The surface in play here is a patch of helix and loop in which exposed aromatic rings sit alongside acidic side chains. It belongs to a YppE family protein from Cytobacillus, and the binder covering it is a nanobody, a small single-domain antibody fragment. Three loops, CDR1, CDR2 and CDR3, do most of its touching.

Every structure and every effect on binding below is computed: sensible guesses from a prediction model, not measurements.

Target: MSKYKELYDLSIYLLECNDKSLRQLESIKNEEGYEPDFFHAVKPFADKVHEALKEWKKLSLEWIKEQHPKYIYQMQIDTAYENIELVTVQSFYQDTRIKKFKDMHQSIQYLLQSIIEQINERNGAQL
Starting nanobody: EVQLVESGGGLVQAGDSLRLSCTASGRISSSDLRAWFRQAPGKEREFVSVIDPSRGTTDYADSVRGRFSISADSAKNTVYLQMNSLKPEDTAVYYCAVGSPLAFLRNLWRGSPGHWGQGTQVTVSS

Predicted structure:
């Protein structure tokens, strides 16, 4: 099993959460009478994503230090950490600016896919 | 820019009640939460209570549940904390916060790194 299996699995999970967040915002954007439910919808999802995100950040920084991946640096991890928290919460609020949201969503998606791909490449090279 | 002024603190005896007030000046969003935090000497700032005024729903730290009650008066831009059955362990500087759901969550996740007012001192003697 890859030494970085947990980082890989968390990156997949966060990629799924990022996709769920985009679908959530698109679903509510034109819904009449929608009111966000902070205590029963927003906070439970945000807390769950945040717990995964903490571990993901820790493991990503260790991976960068140990494996020196191409074109992936600490600043991108730090930025994604902030943007994932933002996207996760904003997805529940109708006044979110959808163009800016989609730009952040795409940036998050690109970074997570890059991590997943480089972990896979290194495992394949070890064969 | 929102400014917050906390008031209502004081020196009381165990078992007493106090009512804290926090008045916000500036524009507040309907999705903003109102919260109380406190910081005892030598301890980290901790969550006390939060209200979502659009739904009227509340939450409390376990240490104060059943004794403290948060409420809001949106017409006055004011949030209240009714503190009953006070204990010496409730001694702290009490801070209010008004902000977005994300700002509140970040305060919970990361402690309280943001800007805080002067707060209001509550001292409960035995």
């Amino acid at each position: 099993m890859s030494k970085y299996k947990e980082l890989y699995d968390l990156s997949i999970y966060l990629l799924e959460c990022n996709d769920k967040s985009l679908r959530q915002l698109e679903s509510i954007k034109n819904e009449e009478g929608y009111e966000p439910d902070f205590f029963h919808a927003v906070k439970p999802f945000a807390d769950k994503v945040h717990e995964a995100l903490k571990e993901w950040k820790k493991l990503s920084l260790e991976w960068i230090k140990e494996q020196h991946p191409k074109y992936i640096y600490q600043m991108q991890i730090d930025t994604a950490y902030e943007n994932i928290e933002l996207v996760t919460v904003q997805s529940f609020y109708q006044d979110t600016r959808i163009k800016k949201f989609k730009d952040m969503h795409q940036s998050i998606q690109y970074l997570l896919q890059s991590i997943i791909e480089q972990i896979n490449e290194r495992n394949g090279a070890q064969l | 820019e929102v400014q917050l002024v906390e008031s209502g603190g004081g020196l009381v005896q165990a078992g007493d009640s106090l009512r804290l007030s926090c008045t916000a000046s500036g524009r507040i969003s309907s999705s903003d939460l109102r919260a109380w935090f406190r910081q005892a000497p030598g301890k980290e700032r901790e969550f006390v209570s939060v209200i979502d005024p659009s739904r009227g729903t509340t939450d409390y730290a376990d240490s104060v549940r059943g004794r403290f009650s948060i409420s809001a008066d949106s017409a006055k831009n004011t949030v209240y904390l009714q503190m009953n059955s006070l204990k010496p362990e409730d001694t702290a500087v009490y801070y209010c916060a008004v902000g977005s759901p994300l700002a509140f969550l970040r305060n919970l996740w990361r402690g309280s790194p943001g800007h805080w007012g002067q707060g209001t001192q509550v001292t409960v003697s035995s």

Residues are numbered straight along each chain, not by an antibody scheme. On the target, Phe38, Phe39, Lys43, Ala46, Asp47 and His50 lie on one helical stretch, and Glu82, Glu85, Leu86 and Val89 on another. Loops add Glu35, Pro36, Asp37, Tyr93 and Asp95.

In the starting model, the binder's CDR1 and CDR2 mostly meet the target's two phenylalanines, through Leu33, Val50, Thr57 and Asp59. CDR3 does more. Its Pro101, Leu102, Phe104 and Leu105 cover greasy ground, Arg106 and Arg110 pair with Glu82 and Glu85, and Trp109 reaches Ala46, Asp47 and His50. Each design below changes the parent, meaning the best version so far.

Q: Tighter or looser binding after p.Leu105Trp + p.Arg106Trp, two neighbors in CDR3?

A: Looser, and by a wide margin, the model predicts. The parent stays as it is. Its Leu105 rests on the target's Phe38 and Lys43, while Arg106 forms salt bridges with Glu82 and Glu85 and hydrogen-bonds to the backbone of Glu82. With both tryptophans in place, the model settles on no placement worth trusting, so the new contacts can't be read. A likely factor is charge: tryptophan can't replace arginine's positive charge opposite two glutamates.

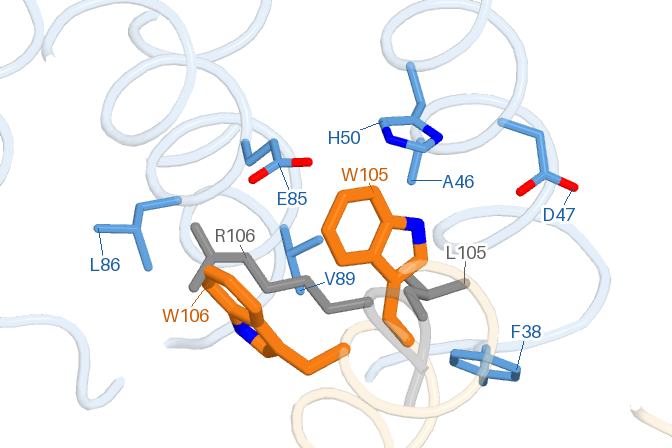
Close-up of p.Leu105Trp + p.Arg106Trp, with the old side chains in gray, the new ones in orange and target residues including Phe38, Asp47 and Glu85 in blue. Throughout, dashed lines are the polar contacts of just the one model drawn; some don't hold up in repeat predictions, and the text doesn't count them.

Q: I'm tempted to drop p.Leu105Trp + p.Arg106His from the panel. Would that mean missing a better binder?

A: No, drop it; predicted binding declines sharply, and the parent is unchanged. This time the contacts are readable. Trp105 keeps Phe38, gives up Lys43, and spreads onto the target's Ala46, His50 and Glu85, with a hydrogen bond to Asp47. That is ground the binder's Trp109 already uses, and Trp109 loses Ala46. Leu102 also lets go of Glu85, and Phe104 of Phe38. His106 keeps only a hydrogen bond to Glu85. The bulk of Trp105 probably crowds its neighbors, though the pair doesn't show which substitution costs more.

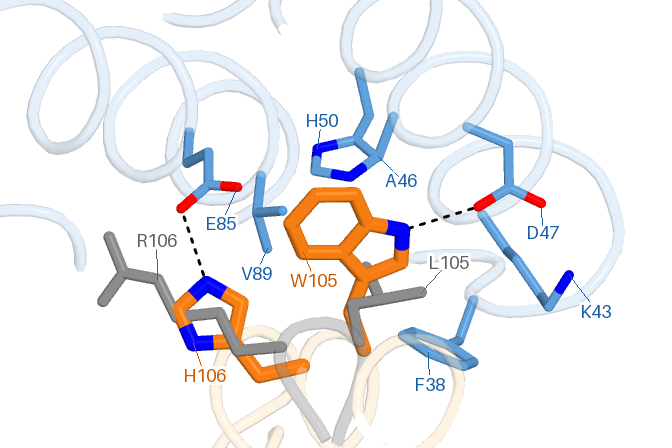
Close-up of p.Leu105Trp + p.Arg106His beside the target's Phe38, Asp47, His50 and Glu85.

Q: Suppose someone swapped in p.Ser31Arg (CDR1) + p.Phe104Tyr (CDR3). Would that be an upgrade for binding?

A: Yes, an upgrade by the model's reckoning, and this design becomes the new parent. Ser31 starts out resting on the target's Tyr93. Arg31 stays there and adds a salt bridge with Asp95, a natural match of opposite charges. Tyr104 sits on Phe38 just as Phe104 did, keeping the aromatic ring and adding a polar hydroxyl. The new salt bridge is the visible gain, but the two substitutions arrive together, so neither earns the credit alone.

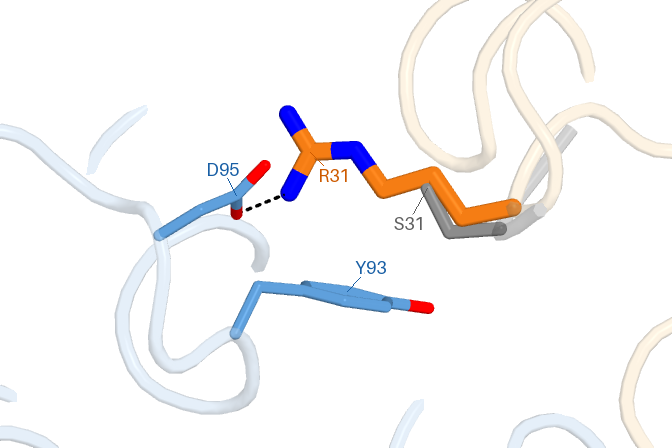
Close-up of p.Ser31Arg beside the target's Tyr93 and Asp95.

Q: Tighter or looser binding after p.Ser54Asp + p.Thr58Leu, both in CDR2?

A: Looser, according to the prediction, so the parent carries on without them. Ser54 only grazes the target's Glu35, and Asp54 has no lasting contact at all. Position 58 makes the same marginal contact with Phe39 as threonine or as leucine. Nearby, the binder's Arg55 trades a hydrogen bond to the backbone of Glu35 for a salt bridge with that residue, and moves from Asp37 to Pro36. One plausible cost is a new negative charge placed near the acidic Glu35.

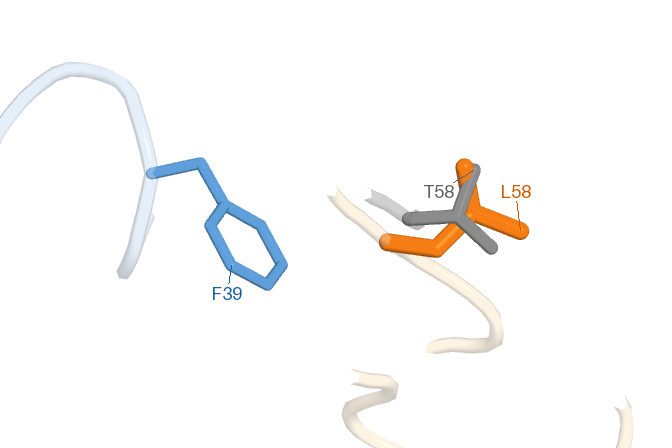
Close-up of p.Thr58Leu beside the target's Phe39.

Q: I'm tempted to drop p.Trp109Ser + p.Arg110Tyr, late in CDR3, from the panel. Would that mean missing a better binder?

A: No, drop it; binding is predicted to fall a long way, and the parent stands. Trp109 packs against the target's Ala46, His50 and Glu85 and hydrogen-bonds to Asp47, while Arg110 forms salt bridges with Glu82 and Glu85. Ser109 and Tyr110 hold on to none of this. Thr57 also leaves Phe39, and Arg106 loses its hydrogen bond to the backbone of Glu82. Serine is probably too small to span the gap that tryptophan fills, but the loss of Arg110's charge is mixed in with that.

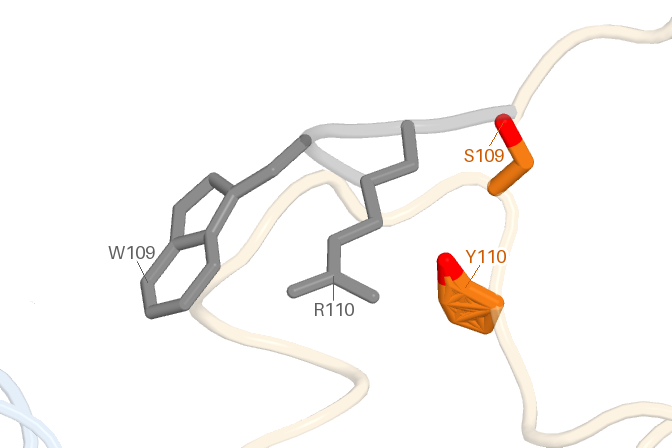
Close-up of p.Trp109Ser + p.Arg110Tyr, with the old binder laid onto the new pose and no target residue close enough to draw.

Q: Suppose someone swapped in p.Thr57Met (CDR2) + p.Trp109Val (CDR3). Would that be an upgrade for binding?

A: No, a steep downgrade in the model's view, and the parent is kept. Met57 still rests on the target's Phe39, as Thr57 did, and the binder's Asp52 now joins it there. Val109, however, has no steady contact, so the links to Ala46, Asp47, His50 and Glu85 all go. Arg106 loses its hydrogen bond to the backbone of Glu82, and Arg110 its salt bridge with Glu82. Valine is short and can't hydrogen-bond through its side chain, which likely explains much of the drop.

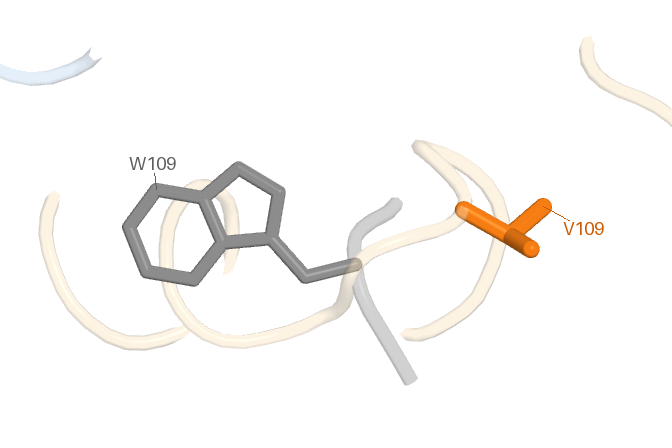
Close-up of p.Trp109Val, with the old binder laid onto the new pose and no target residue close enough to draw.

Q: Tighter or looser binding after p.Arg31Ser (CDR1) + p.Thr58Ser (CDR2)?

A: Neither, really; the prediction is about level, and the parent keeps Arg31 and Thr58. Ser31, the original residue, still touches the target's Tyr93 but gives up the salt bridge with Asp95. Ser58 brushes Phe39 much as Thr58 does. The salt bridge may therefore be worth little, perhaps because it sits on a loop open to water. A small gain from Ser58 could also be hiding a small loss.

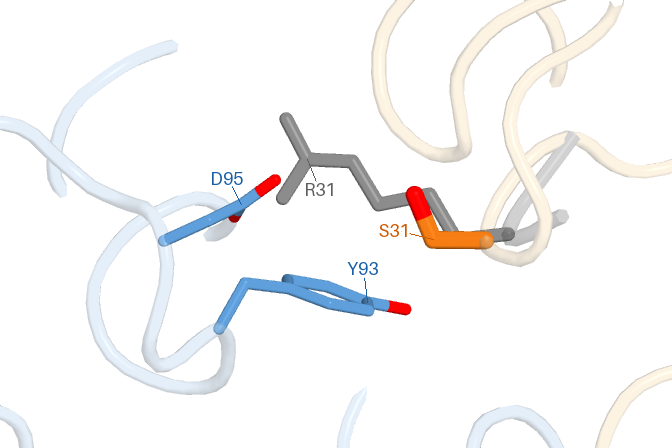
Close-up of p.Arg31Ser beside the target's Tyr93 and Asp95.

Q: I'm tempted to drop p.Asp52Leu (CDR2) + p.Pro113Gly (end of CDR3) from the panel. Would that mean missing a better binder?

A: Yes, keep it; it is predicted to bind better, and it becomes the new parent. The contact list doesn't show why. Leu52 makes the same light contact with the target's Phe38 and Phe39 that Asp52 did, and position 113 touches nothing before or after. Arg55 even loses its hydrogen bond to the backbone of Glu35 and its packing on Asp37. A greasy leucine should suit two phenylalanines better than a charged aspartate, but Gly113 may contribute too.

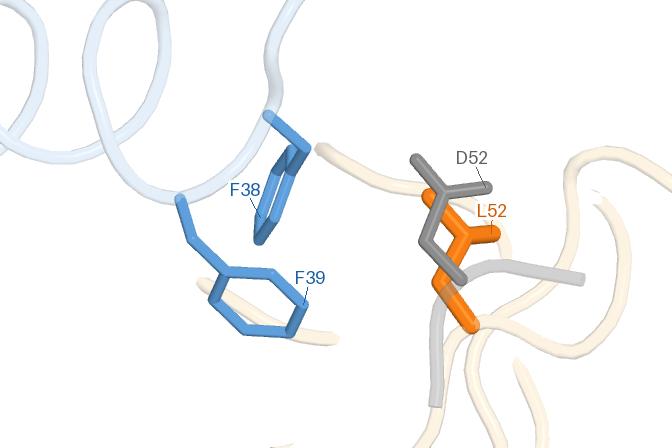
Close-up of p.Asp52Leu beside the target's Phe38 and Phe39.

Q: Suppose someone swapped in p.Leu33Ile (CDR1) + p.Val50Ile (CDR2). Would that be an upgrade for binding?

A: No, a downgrade, the model suggests, and the parent holds. Both isoleucines keep their partners on the target, Ile33 on Phe38 and Ile50 on Phe39, and Leu52 packs more firmly on Phe38. The changes come around them: Arg31 leaves Tyr93, Thr57 leaves Phe39, and Arg55 drops a hydrogen bond to the backbone of Pro36. Even a small change in side-chain shape may be enough to shift these neighbors.

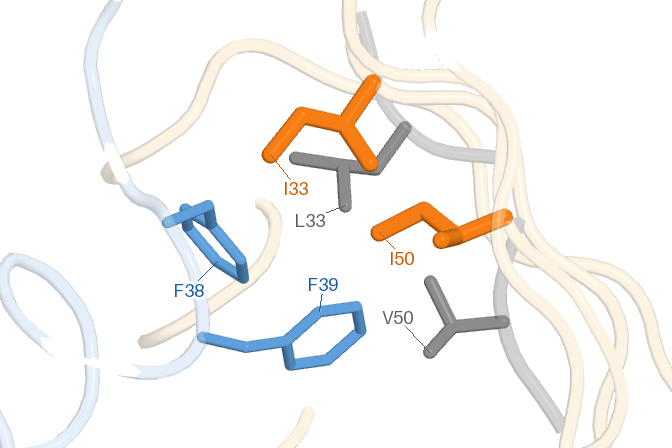
Close-up of p.Leu33Ile + p.Val50Ile beside the target's Phe38 and Phe39.

Q: Tighter or looser binding after p.Gly99Leu + p.Ser112Gly, toward opposite ends of CDR3?

A: Looser by a large step, on the model's estimate, so the parent is retained. Neither position touches the target, before or after. The effects appear elsewhere: Trp109 loses Ala46 and its hydrogen bond to Asp47, and Leu102 loses Val89. CDR2 gains some contacts, with Ser54 hydrogen-bonding to Glu35 and Arg55 forming a salt bridge with Asp37. The extra flexibility of glycine at 112 may loosen CDR3, but this pair can't separate that from the effect of Leu99.

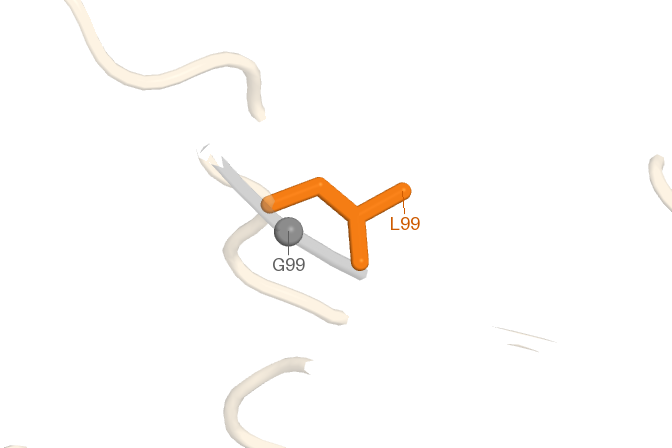
Close-up of p.Gly99Leu, with no target residue close enough to draw.

Q: I'm tempted to drop p.Leu102Glu + p.Leu108Ala, both in CDR3, from the panel. Would that mean missing a better binder?

A: No, drop it; modelled binding declines, and the parent is untouched. Leu102 sits on the target's Glu85, Leu86 and Val89. Glu102 stays on Leu86 and Val89 but exchanges Glu85 for Gln90. Leu108's faint touch on Lys43 disappears with alanine. Arg106 adds packing on Glu85 and Leu86, and Arg55 swaps a hydrogen bond to the backbone of Pro36 for a salt bridge with Glu35. A negative charge is probably a poor fit on greasy ground close to Glu85.

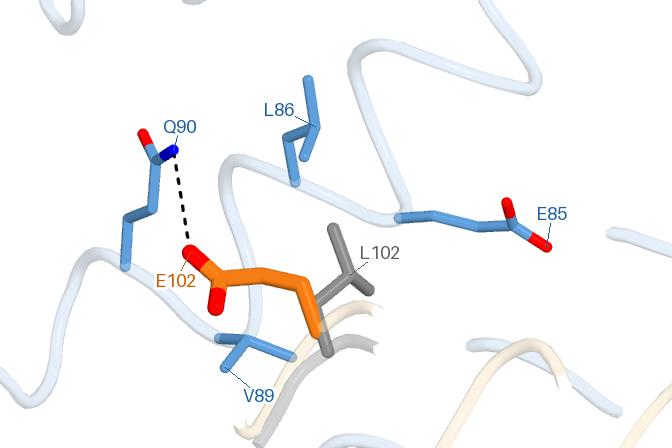
Close-up of p.Leu102Glu beside the target's Glu85, Leu86, Val89 and Gln90.

Q: Suppose someone swapped in p.Pro101Met + p.Leu108Lys, again in CDR3. Would that be an upgrade for binding?

A: No, a marked downgrade if the model is right, and the parent remains. Pro101 packs on the target's Phe38 and Tyr93; Met101 keeps Phe38 but takes Pro36 in place of Tyr93. Lys108 has no steady contact. Arg31 and Arg55 pick up contacts around Glu35, Pro36 and Asp37, yet Trp109 loses Ala46, Asp47 and His50. Losing that hold probably outweighs the gains, though which substitution causes it is unclear.

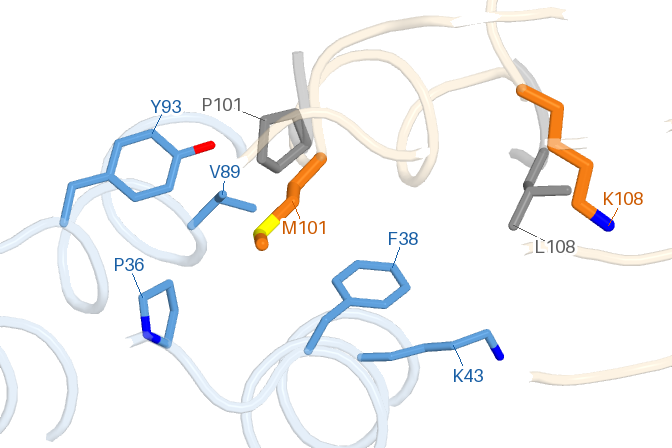
Close-up of p.Pro101Met + p.Leu108Lys beside the target's Pro36, Phe38, Lys43 and Tyr93.

Q: Tighter or looser binding after p.Thr58Ser (CDR2) + p.Trp109Tyr (CDR3)?

A: Neither, really; the two are expected to bind about equally, and the parent keeps its residues. Ser58 again just brushes the target's Phe39. Tyr109 gives up packing on Ala46 and Glu85 but stays on His50, adds packing on Asp47, and hydrogen-bonds to Asp47 and to the backbone of Ala46 and Asp47. Tyrosine is large and polar enough to make up in hydrogen bonds what it seems to lose in packing.

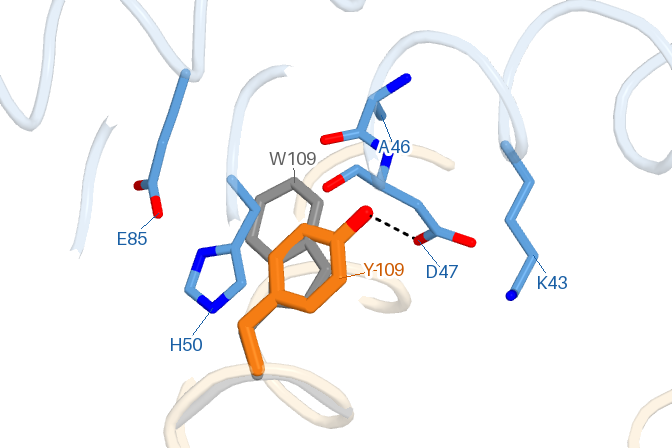
Close-up of p.Trp109Tyr beside the target's Ala46, Asp47, His50 and Glu85.

Q: I'm tempted to drop p.Val50Trp (CDR2) + p.Pro101Ala (CDR3) from the panel. Would that mean missing a better binder?

A: No, drop it; the predicted decline is large, and the parent goes on unchanged. The contacts hardly account for it. Trp50 still packs on the target's Phe39, Ala101 still meets Phe38 and Tyr93, and the only listed loss is Arg31's contact with Tyr93. Tryptophan is far bigger than valine, so crowding is a reasonable suspicion, but the loss of proline's stiffness could matter as well.

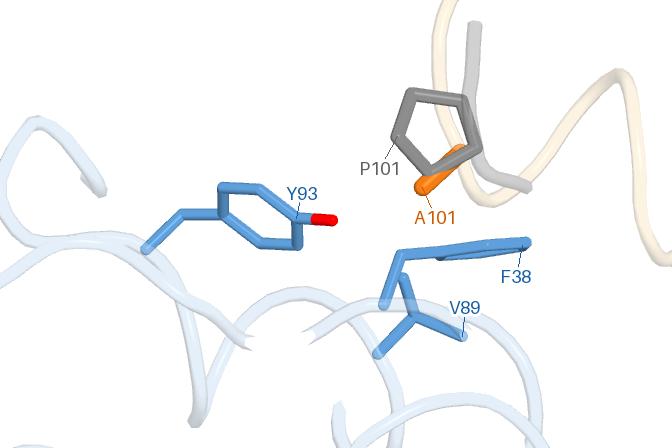
Close-up of p.Pro101Ala beside the target's Phe38, Val89 and Tyr93.

Q: Suppose someone swapped in p.Gly99Leu + p.Trp109Arg, both in CDR3. Would that be an upgrade for binding?

A: Yes, a predicted upgrade, and the pair is carried forward. Leu99 touches nothing on the target, as Gly99 did. Arg109 exchanges tryptophan's broad packing for a salt bridge with Asp47 and a hydrogen bond to the backbone of Ala46, while staying on His50. Leu102 loses Val89, and Arg110 its salt bridge with Glu85. A positive charge facing Asp47 is the likeliest benefit, though Leu99 may help from within the loop.

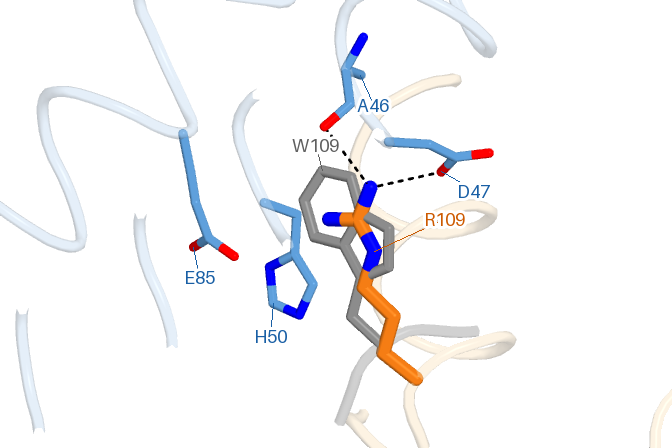
Close-up of p.Trp109Arg beside the target's Ala46, Asp47, His50 and Glu85.

That last design is the overall best, and it is predicted to bind far better than the starting nanobody. It carries p.Ser31Arg + p.Asp52Leu + p.Gly99Leu + p.Phe104Tyr + p.Trp109Arg + p.Pro113Gly.

Final nanobody: EVQLVESGGGLVQAGDSLRLSCTASGRISSRDLRAWFRQAPGKEREFVSVILPSRGTTDYADSVRGRFSISADSAKNTVYLQMNSLKPEDTAVYYCAVLSPLAYLRNLRRGSGGHWGQGTQVTVSS

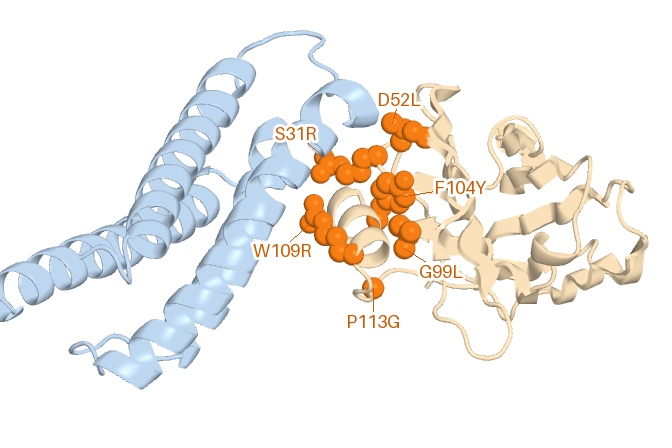
The whole final complex, with the target in pale blue, the binder in pale orange and the side chains that differ from the start as orange spheres.

So what does this target want from a binder? Around Phe38 and Phe39, the predictions favor compact, greasy side chains: Leu33, Val50 and Leu105, with an aromatic ring at 104. Isoleucine at 33 and 50 together, or tryptophan at 50 or 105, appears only in designs that do worse. Leu52 looks helpful, though it came with Gly113. Pro101 is best left alone, since methionine and alanine both appear in much weaker pairs, and Leu102 looks preferable to glutamate.

Opposite Glu82 and Glu85, the predictions favor Arg106; both replacements fare badly, though always beside Trp105. Position 109 needs a side chain that can reach Asp47 and His50. Tryptophan and tyrosine do this about equally well, arginine comes out ahead alongside Leu99, and the designs with serine or valine drop sharply.

Some positions are forgiving. Arg31 and Ser31 look nearly interchangeable, as do Thr58 and Ser58. Residues that never touch the target still deserve care: Leu99 appears in a much weaker design with Gly112 and in the best one with Arg109. What to avoid, then, is extra bulk against the phenylalanines, negative charge near the target's acidic residues, and short side chains at 109.